# Side-chain swaps in an antibody Fv against a nitrite reductase small subunit

The target was the small subunit of a *Sphingobacterium* nitrite reductase, or possibly one domain of it. Its site consisted of loops and strands, with exposed acidic residues alongside a tryptophan. All structures and outcomes described here were predicted by a model, not measured in an experiment.

Target sequence: MLQWYQVDKTSSYQINQIYEVKAGNHRICIVHDDSGWRAFSRKCPHAGASFVTGWCEGEDLVCSYHRHRFNLNTGKGCSVQGNFIKIYPTRVEDSVLFVGIETSRSFFTQLFK

Starting Fv: VH: QVHLQQSGAELMKPGASVKISCKATGYNVILFKMEWVKQRPGHGLEWLGEIFAKAGTIHYNEKFKGKATFTTDTSSNTAYMQLSSLTSEDSAVYYCSRQIWHSPMAYWGQGTSVTVSS VL: DIVMTQATPSIPVTPGESVSISCRSNKSLLDSYGNNKLYWFLQRPGQSPRLLIFRASNRASGVPDRFSGSGSGTAFTLRISRVEAADVGIYFCLQSLELPYTFGAGTKLELK

Co-folded model of the target and the binder:
Amino acid sequence: MLQWYQVDKTSSYQINQIYEVKAGNHRICIVHDDSGWRAFSRKCPHAGASFVTGWCEGEDLVCSYHRHRFNLNTGKGCSVQGNFIKIYPTRVEDSVLFVGIETSRSFFTQLFK
Amino acid sequence: QVHLQQSGAELMKPGASVKISCKATGYNVILFKMEWVKQRPGHGLEWLGEIFAKAGTIHYNEKFKGKATFTTDTSSNTAYMQLSSLTSEDSAVYYCSRQIWHSPMAYWGQGTSVTVSS
Amino acid sequence: DIVMTQATPSIPVTPGESVSISCRSNKSLLDSYGNNKLYWFLQRPGQSPRLLIFRASNRASGVPDRFSGSGSGTAFTLRISRVEAADVGIYFCLQSLELPYTFGAGTKLELK
């Protein structure tokens, strides 16, 4: 089930700067680029570096450690990497950023079995 | 609002150097690539290279390596291009341009005319 | 380097006509995400270039719908329906698939 979490006012964030933020109990990364708001998993899957030290090049997120690249629309690493990151949906309401995160249906289902 | 303001026209002698500025407003210059482009009358547009200060990368078109040098100054939010050892071949209009996520060169400075006397 | 060819250097037009401008590359401009890294610019007399079309077929913000882009891979077309006097200038294609980025030589659109 998709749950929407408030992050902060959109005015808190510079365009194209990556930030580490909380959405509920989740620590994630966000960036506001010219296309809108992007939200994604905090750590690079290769070596675990936070994406907060990385940058965007067009549609690509680049990790500062070893320069691994991920598509910000799909989360897919470039073909030689064979890895991926999570991409979370975003929306803005009244100049406040929200991020959608799937809550575990399997946890809820286990509680009621 | 994003704006790129370039320095004024330059009349230069052969062998001199010139430094062209590109002041960015409406965004932080280090967070986007800055492209540099040359336009000579009748010769179209040539890409000189790009600088991305956040990434610590500079790419020069090999044709202009050693001719052009790119820098940024974070405190003034300004990108610079220096042209060295000027010849008549360097007489042109020079543009800075900023990318956006779907396009290189979406925002353009007004151009800086450099004229190298013969 | 990728060579961009605009075979027609100049096209005379009468206002109200439709016109097509072609651009070809010597290498496919499709990237690994399926995007054509091909862009169209207009440079009006005395002005900086202005982005018209991105990724071969998408109009940039504020560009009238009488401008359209088509094509894929190595052959691309910019179509301008109902040409107006304000459309006079030089139209350039650009590839951004590989460094160095390269432009076509331009196609000048002239009244009459």

Residues are numbered sequentially along each chain, with HC and LC marking the antibody's heavy and light chains. Initially, HC CDR1 lay against target Gln14 to Gln17, HC CDR2 against target Trp55 and Glu57, and HC CDR3 against target Asp34, Ser35 and Glu59. The LC reached target Glu59, Asp60 and Asn71. Each mutant was made from, and compared with, the best design so far, termed the baseline.

## HC Ala55Phe/Trp101Asn

On a first pass, Ala55Phe/Trp101Asn seemed to hurt predicted binding severely. HC Ala55 in CDR2 had rested on target Trp55, and HC Trp101 in CDR3 on target Asp34, Ser35 and Glu59. The mutant could not be placed reliably. Added bulk at one position or lost surface at the other could have been responsible.

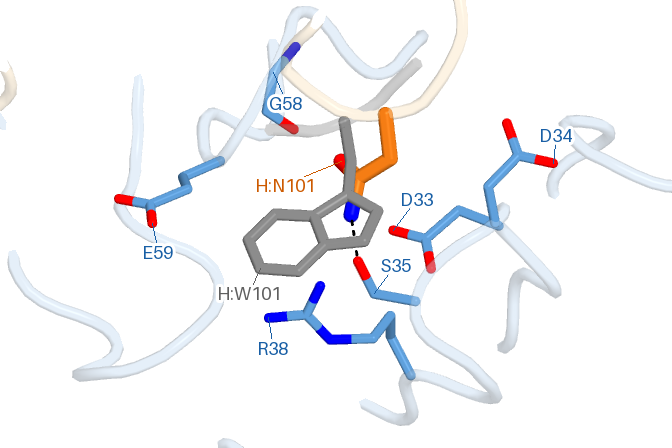
HC Trp101Asn near target Asp34, Ser35 and Glu59, with the old side chain gray, the new one orange and target residues blue. In every panel, a dashed line is a polar contact in that particular model; the text goes by what most predictions agree on, which may be fewer bonds.

## LC Asn35Ser

Carrying Asn35Ser in LC CDR1, the modelled complex appeared about as stable as the baseline. The shorter serine lost the asparagine's hydrogen bond to target Glu59, suggesting that this bond contributed little. The swap was not kept.

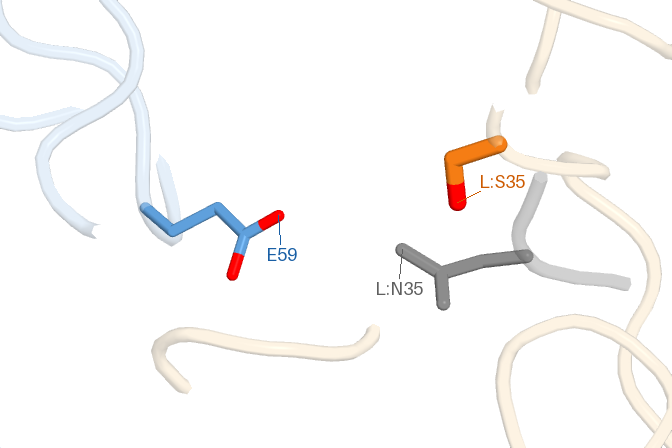
LC Asn35Ser beside target Glu59.

## HC Phe32Gln

The Phe32Gln mutant was predicted to bind more strongly and became the baseline. In HC CDR1, phenylalanine had contacted target Ile15 and Asn16, whereas glutamine touched only Asn16. HC Arg98 gained a hydrogen bond to that asparagine, while the HC Leu31 backbone lost its own, and LC Tyr33 left target Asn71. A flexible amide may have suited this polar spot better than a ring.

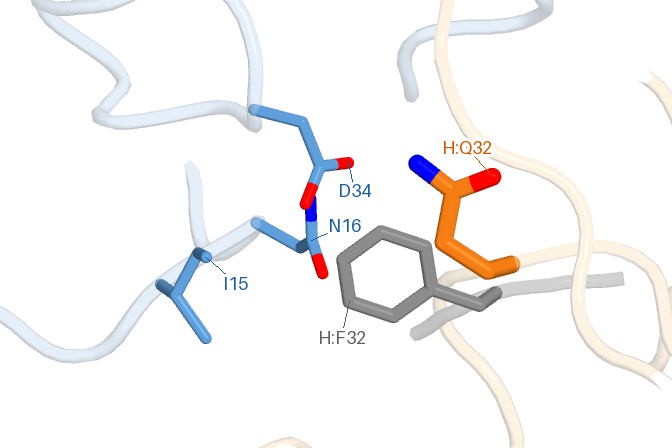
HC Phe32Gln with target Ile15, Asn16 and Asp34.

## HC Ala55Glu/Ile100Glu

The Ala55Glu/Ile100Glu complex was computed to be far less tight than the baseline. HC Ala55 had contacted target Trp55 and formed a backbone hydrogen bond to target Arg67, while HC Ile100 in CDR3 had lain against target Asp34. No dependable pose emerged. Repulsion from the acidic site was plausible, although neither swap was tested alone.

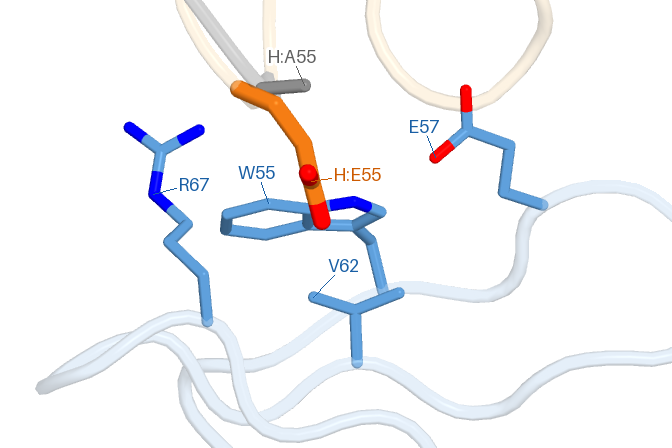
HC Ala55Glu near target Trp55, Glu57 and Arg67, with the mutant superimposed on the baseline pose.

## HC Gln32Tyr

Gln32Tyr was expected to make the Fv a weaker binder and was discarded. Tyrosine regained target Ile15 and hydrogen-bonded to target Asp34. As with phenylalanine, however, target Asn16 bonded to the HC Leu31 backbone instead of HC Arg98. Both rings thus seemed to promote a less favorable arrangement, despite making more contacts themselves.

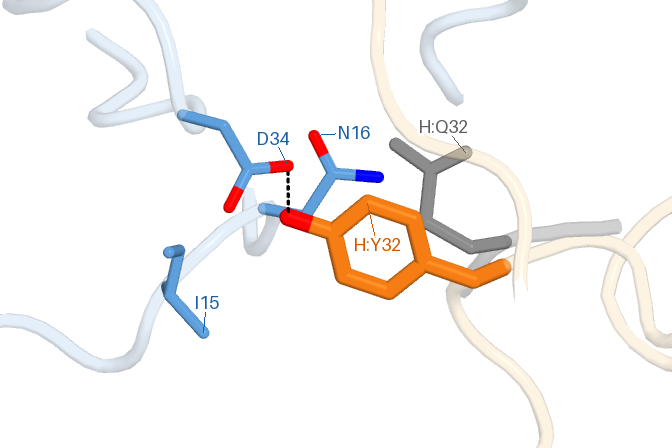
HC Gln32Tyr with target Ile15, Asn16 and Asp34.

## HC Trp101Met

Trp101Met seemed neutral for predicted binding, and tryptophan was retained. The indole had lain on target Asp34 and Ser35, while methionine reached target Arg38, Gly58 and Glu59. In this background, one large hydrophobic side chain could apparently replace another.

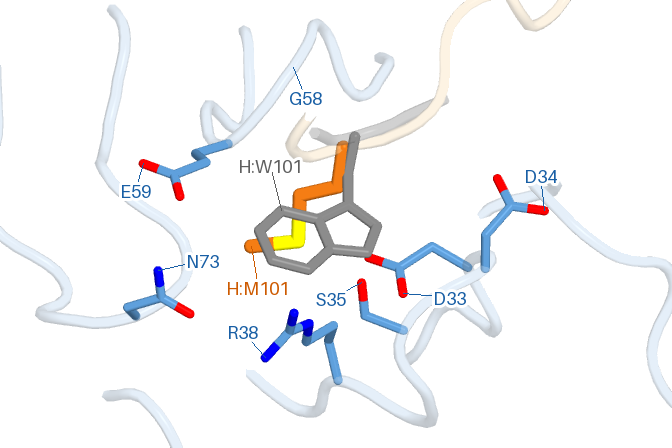
HC Trp101Met among target Asp34, Ser35, Arg38, Gly58 and Glu59.

## HC Ala55Leu/LC Asn35Glu

With HC Ala55Leu/LC Asn35Glu, the modelled complex appeared much less stable than the baseline. The alanine had engaged target Trp55 and Arg67, and the asparagine had only grazed target Glu59. The mutant's placement was uncertain. Leucine may have crowded the target, or the new carboxylate may have repelled Glu59.

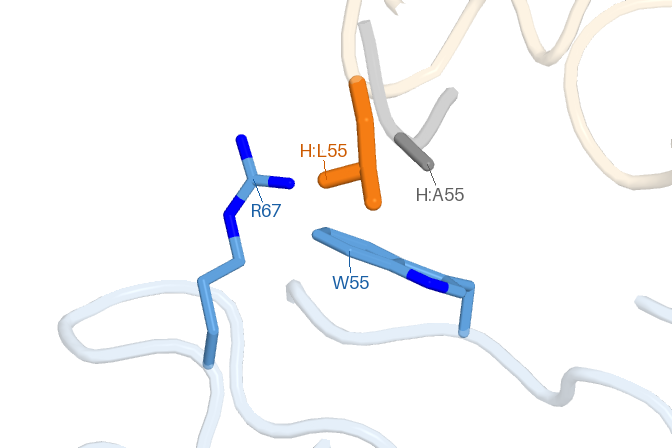
HC Ala55Leu near target Trp55 and Arg67, with the mutant overlaid on the baseline pose.

## HC His102Val

The His102Val mutant was predicted to bind more strongly and was carried forward. This CDR3 histidine had made no consistent contact, whereas valine met target Ser35. Neighboring HC Trp101 moved from target Asp34 and Ser35 onto Val31 and His32, and HC Phe52 gained target Cys56. The benefit may therefore have been indirect, with the β-branched valine helping the loop seat its tryptophan.

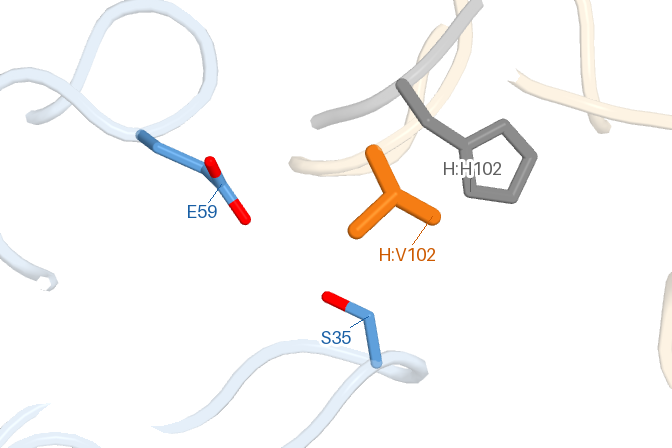
HC His102Val near target Ser35 and Glu59.

## HC Phe52Ile

The Phe52Ile complex was computed to be far less tight than the baseline. The CDR2 phenylalanine had spanned target Trp55, Cys56 and Glu57, but isoleucine touched only target Thr53, and the Fv adopted a different pose. Hydrophobicity alone was apparently insufficient without the flat aromatic face.

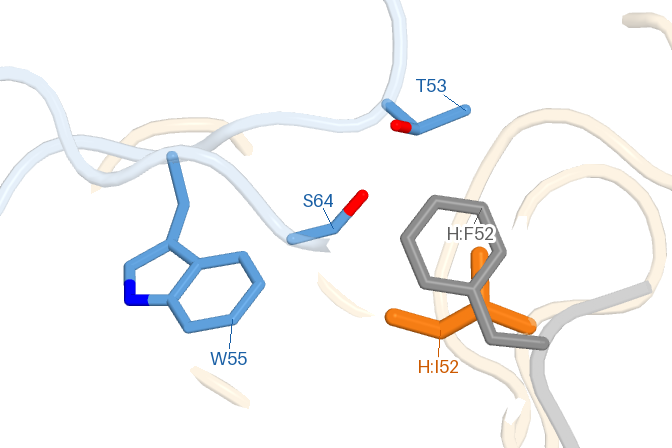
HC Phe52Ile near target Thr53, Trp55 and Ser64, with the baseline Fv superimposed on the mutant's pose.

## HC Trp101Tyr

Trp101Tyr was expected to weaken binding and was not kept. Tryptophan had by then contacted target Val31, His32, Asp33, Arg38, Cys56 and Gly58. Tyrosine hydrogen-bonded to target Asp34, Arg38 and Asn73 but no longer reached Val31, His32 or Cys56, and HC Tyr107 lost its bond to target Asp34. The new polar contacts seemingly could not replace the indole's packing. The earlier tolerance of methionine had been seen before tryptophan occupied this position on the target.

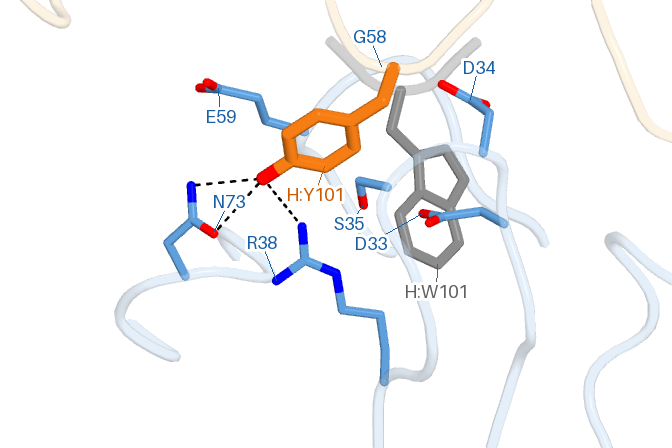
HC Trp101Tyr among target Asp33, Asp34, Arg38 and Asn73.

## HC Tyr27Gln

Tyr27Gln seemed to damage predicted binding badly. The CDR1 tyrosine had only brushed target Ile15 and Asn16, yet the mutant yielded no trustworthy pose. Those contacts did not explain the loss; the ring may have supported the loop's shape.

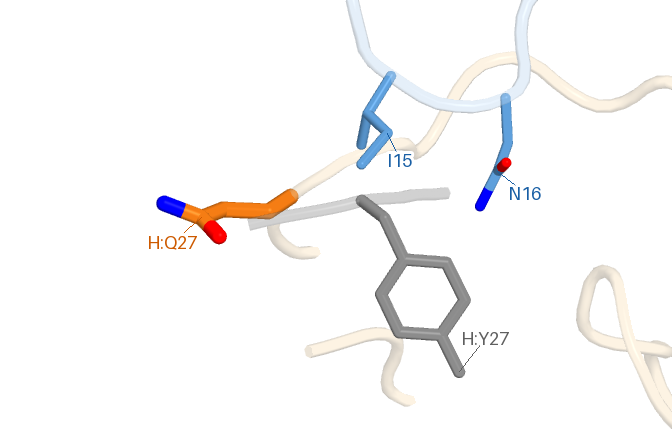
HC Tyr27Gln near target Ile15 and Asn16.

## HC Phe52Met/Arg98Ser

Carrying Phe52Met/Arg98Ser, the modelled complex appeared far less stable than the baseline. The swaps removed both the ring lying on target Trp55 to Glu57 and the CDR3 arginine bonded to target Asn16, and no reliable pose was found. The result agreed with a need for an aromatic at HC 52, but left the arginine's contribution unresolved.

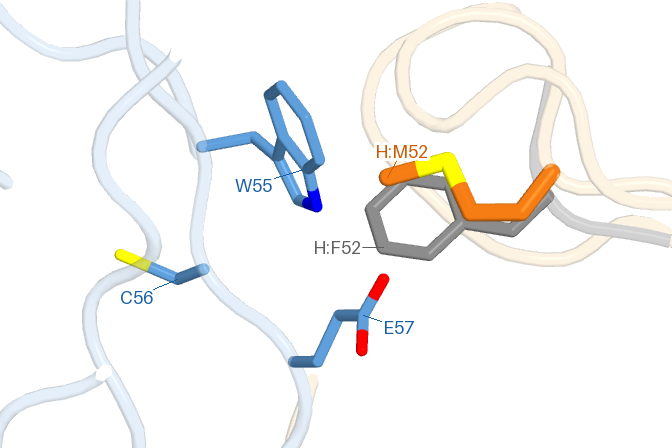
HC Phe52Met beside target Trp55, Cys56 and Glu57.

## HC Asn28Thr/Ile100Thr

The Asn28Thr/Ile100Thr mutant was predicted to bind more strongly and replaced the baseline. In CDR1, HC Thr28 hydrogen-bonded to target Gln14, where asparagine had made no lasting contact. HC Thr100 settled against target Asp34, which isoleucine had only skimmed, while HC Val102 left target Ser35. Small hydroxyl-bearing side chains plausibly suited both polar surroundings, but the gain could not be assigned to either swap.

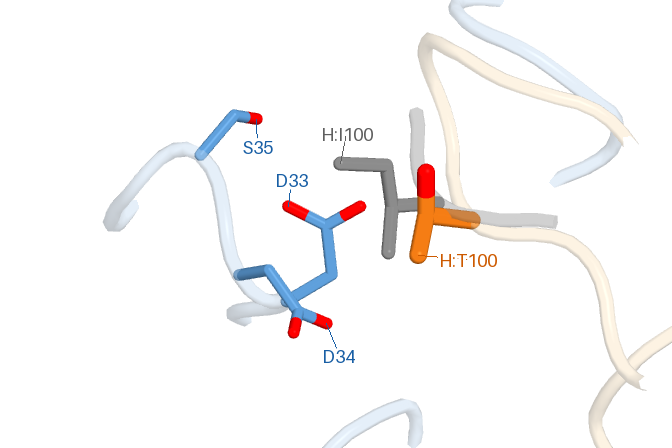
HC Ile100Thr with target Asp33, Asp34 and Ser35.

## HC Tyr107Glu

The Tyr107Glu complex was computed to be much less tight than the baseline. This CDR3 tyrosine had both rested against and hydrogen-bonded to target Asp34, whereas glutamate made no persistent contact. HC Thr100 also lost that aspartate, HC Arg98 lost its bond to target Asn16, and HC Trp101 lost target Leu72. Replacing a hydrogen-bond donor with a like charge beside Asp34 probably unsettled the loop.

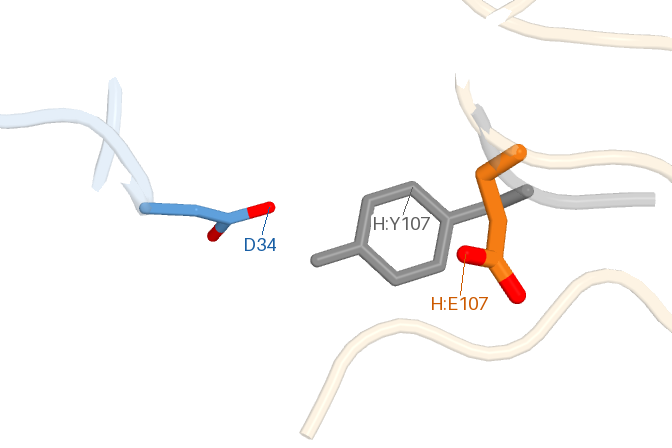
HC Tyr107Glu beside target Asp34.

## What the predictions favored

The best design carried HC Asn28Thr/Phe32Gln/Ile100Thr/His102Val. It had a confidently modelled interface and was predicted to bind far better than the starting Fv.

Final Fv: VH: QVHLQQSGAELMKPGASVKISCKATGYTVILQKMEWVKQRPGHGLEWLGEIFAKAGTIHYNEKFKGKATFTTDTSSNTAYMQLSSLTSEDSAVYYCSRQTWVSPMAYWGQGTSVTVSS VL: DIVMTQATPSIPVTPGESVSISCRSNKSLLDSYGNNKLYWFLQRPGQSPRLLIFRASNRASGVPDRFSGSGSGTAFTLRISRVEAADVGIYFCLQSLELPYTFGAGTKLELK

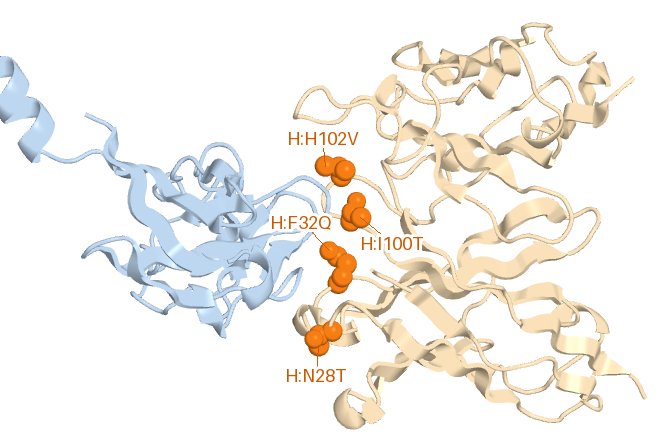
The final complex, with the target pale blue, the Fv pale orange and side chains that differ from the start as orange spheres.

The predictions favored an interface carried mainly by the heavy chain, with phenylalanine at HC 52 across target Trp55 to Glu57, tryptophan at HC 101 reaching target Val31, His32 and Cys56, and tyrosine at HC 107 bonding to target Asp34. Around these, they preferred glutamine at HC 32, valine at HC 102 and, as a pair, threonines at HC 28 and 100. In the final model, HC Arg98, HC Lys33 and LC Arg55 formed salt bridges with target Asp34, Glu57 and Glu59, respectively, although none was tested alone.

The models argued against an aromatic ring at HC 32, the loss of HC Tyr27, and new carboxylates facing this acidic site. Enlarging HC Ala55 also appeared risky, with the caveat that every such swap came with a second change.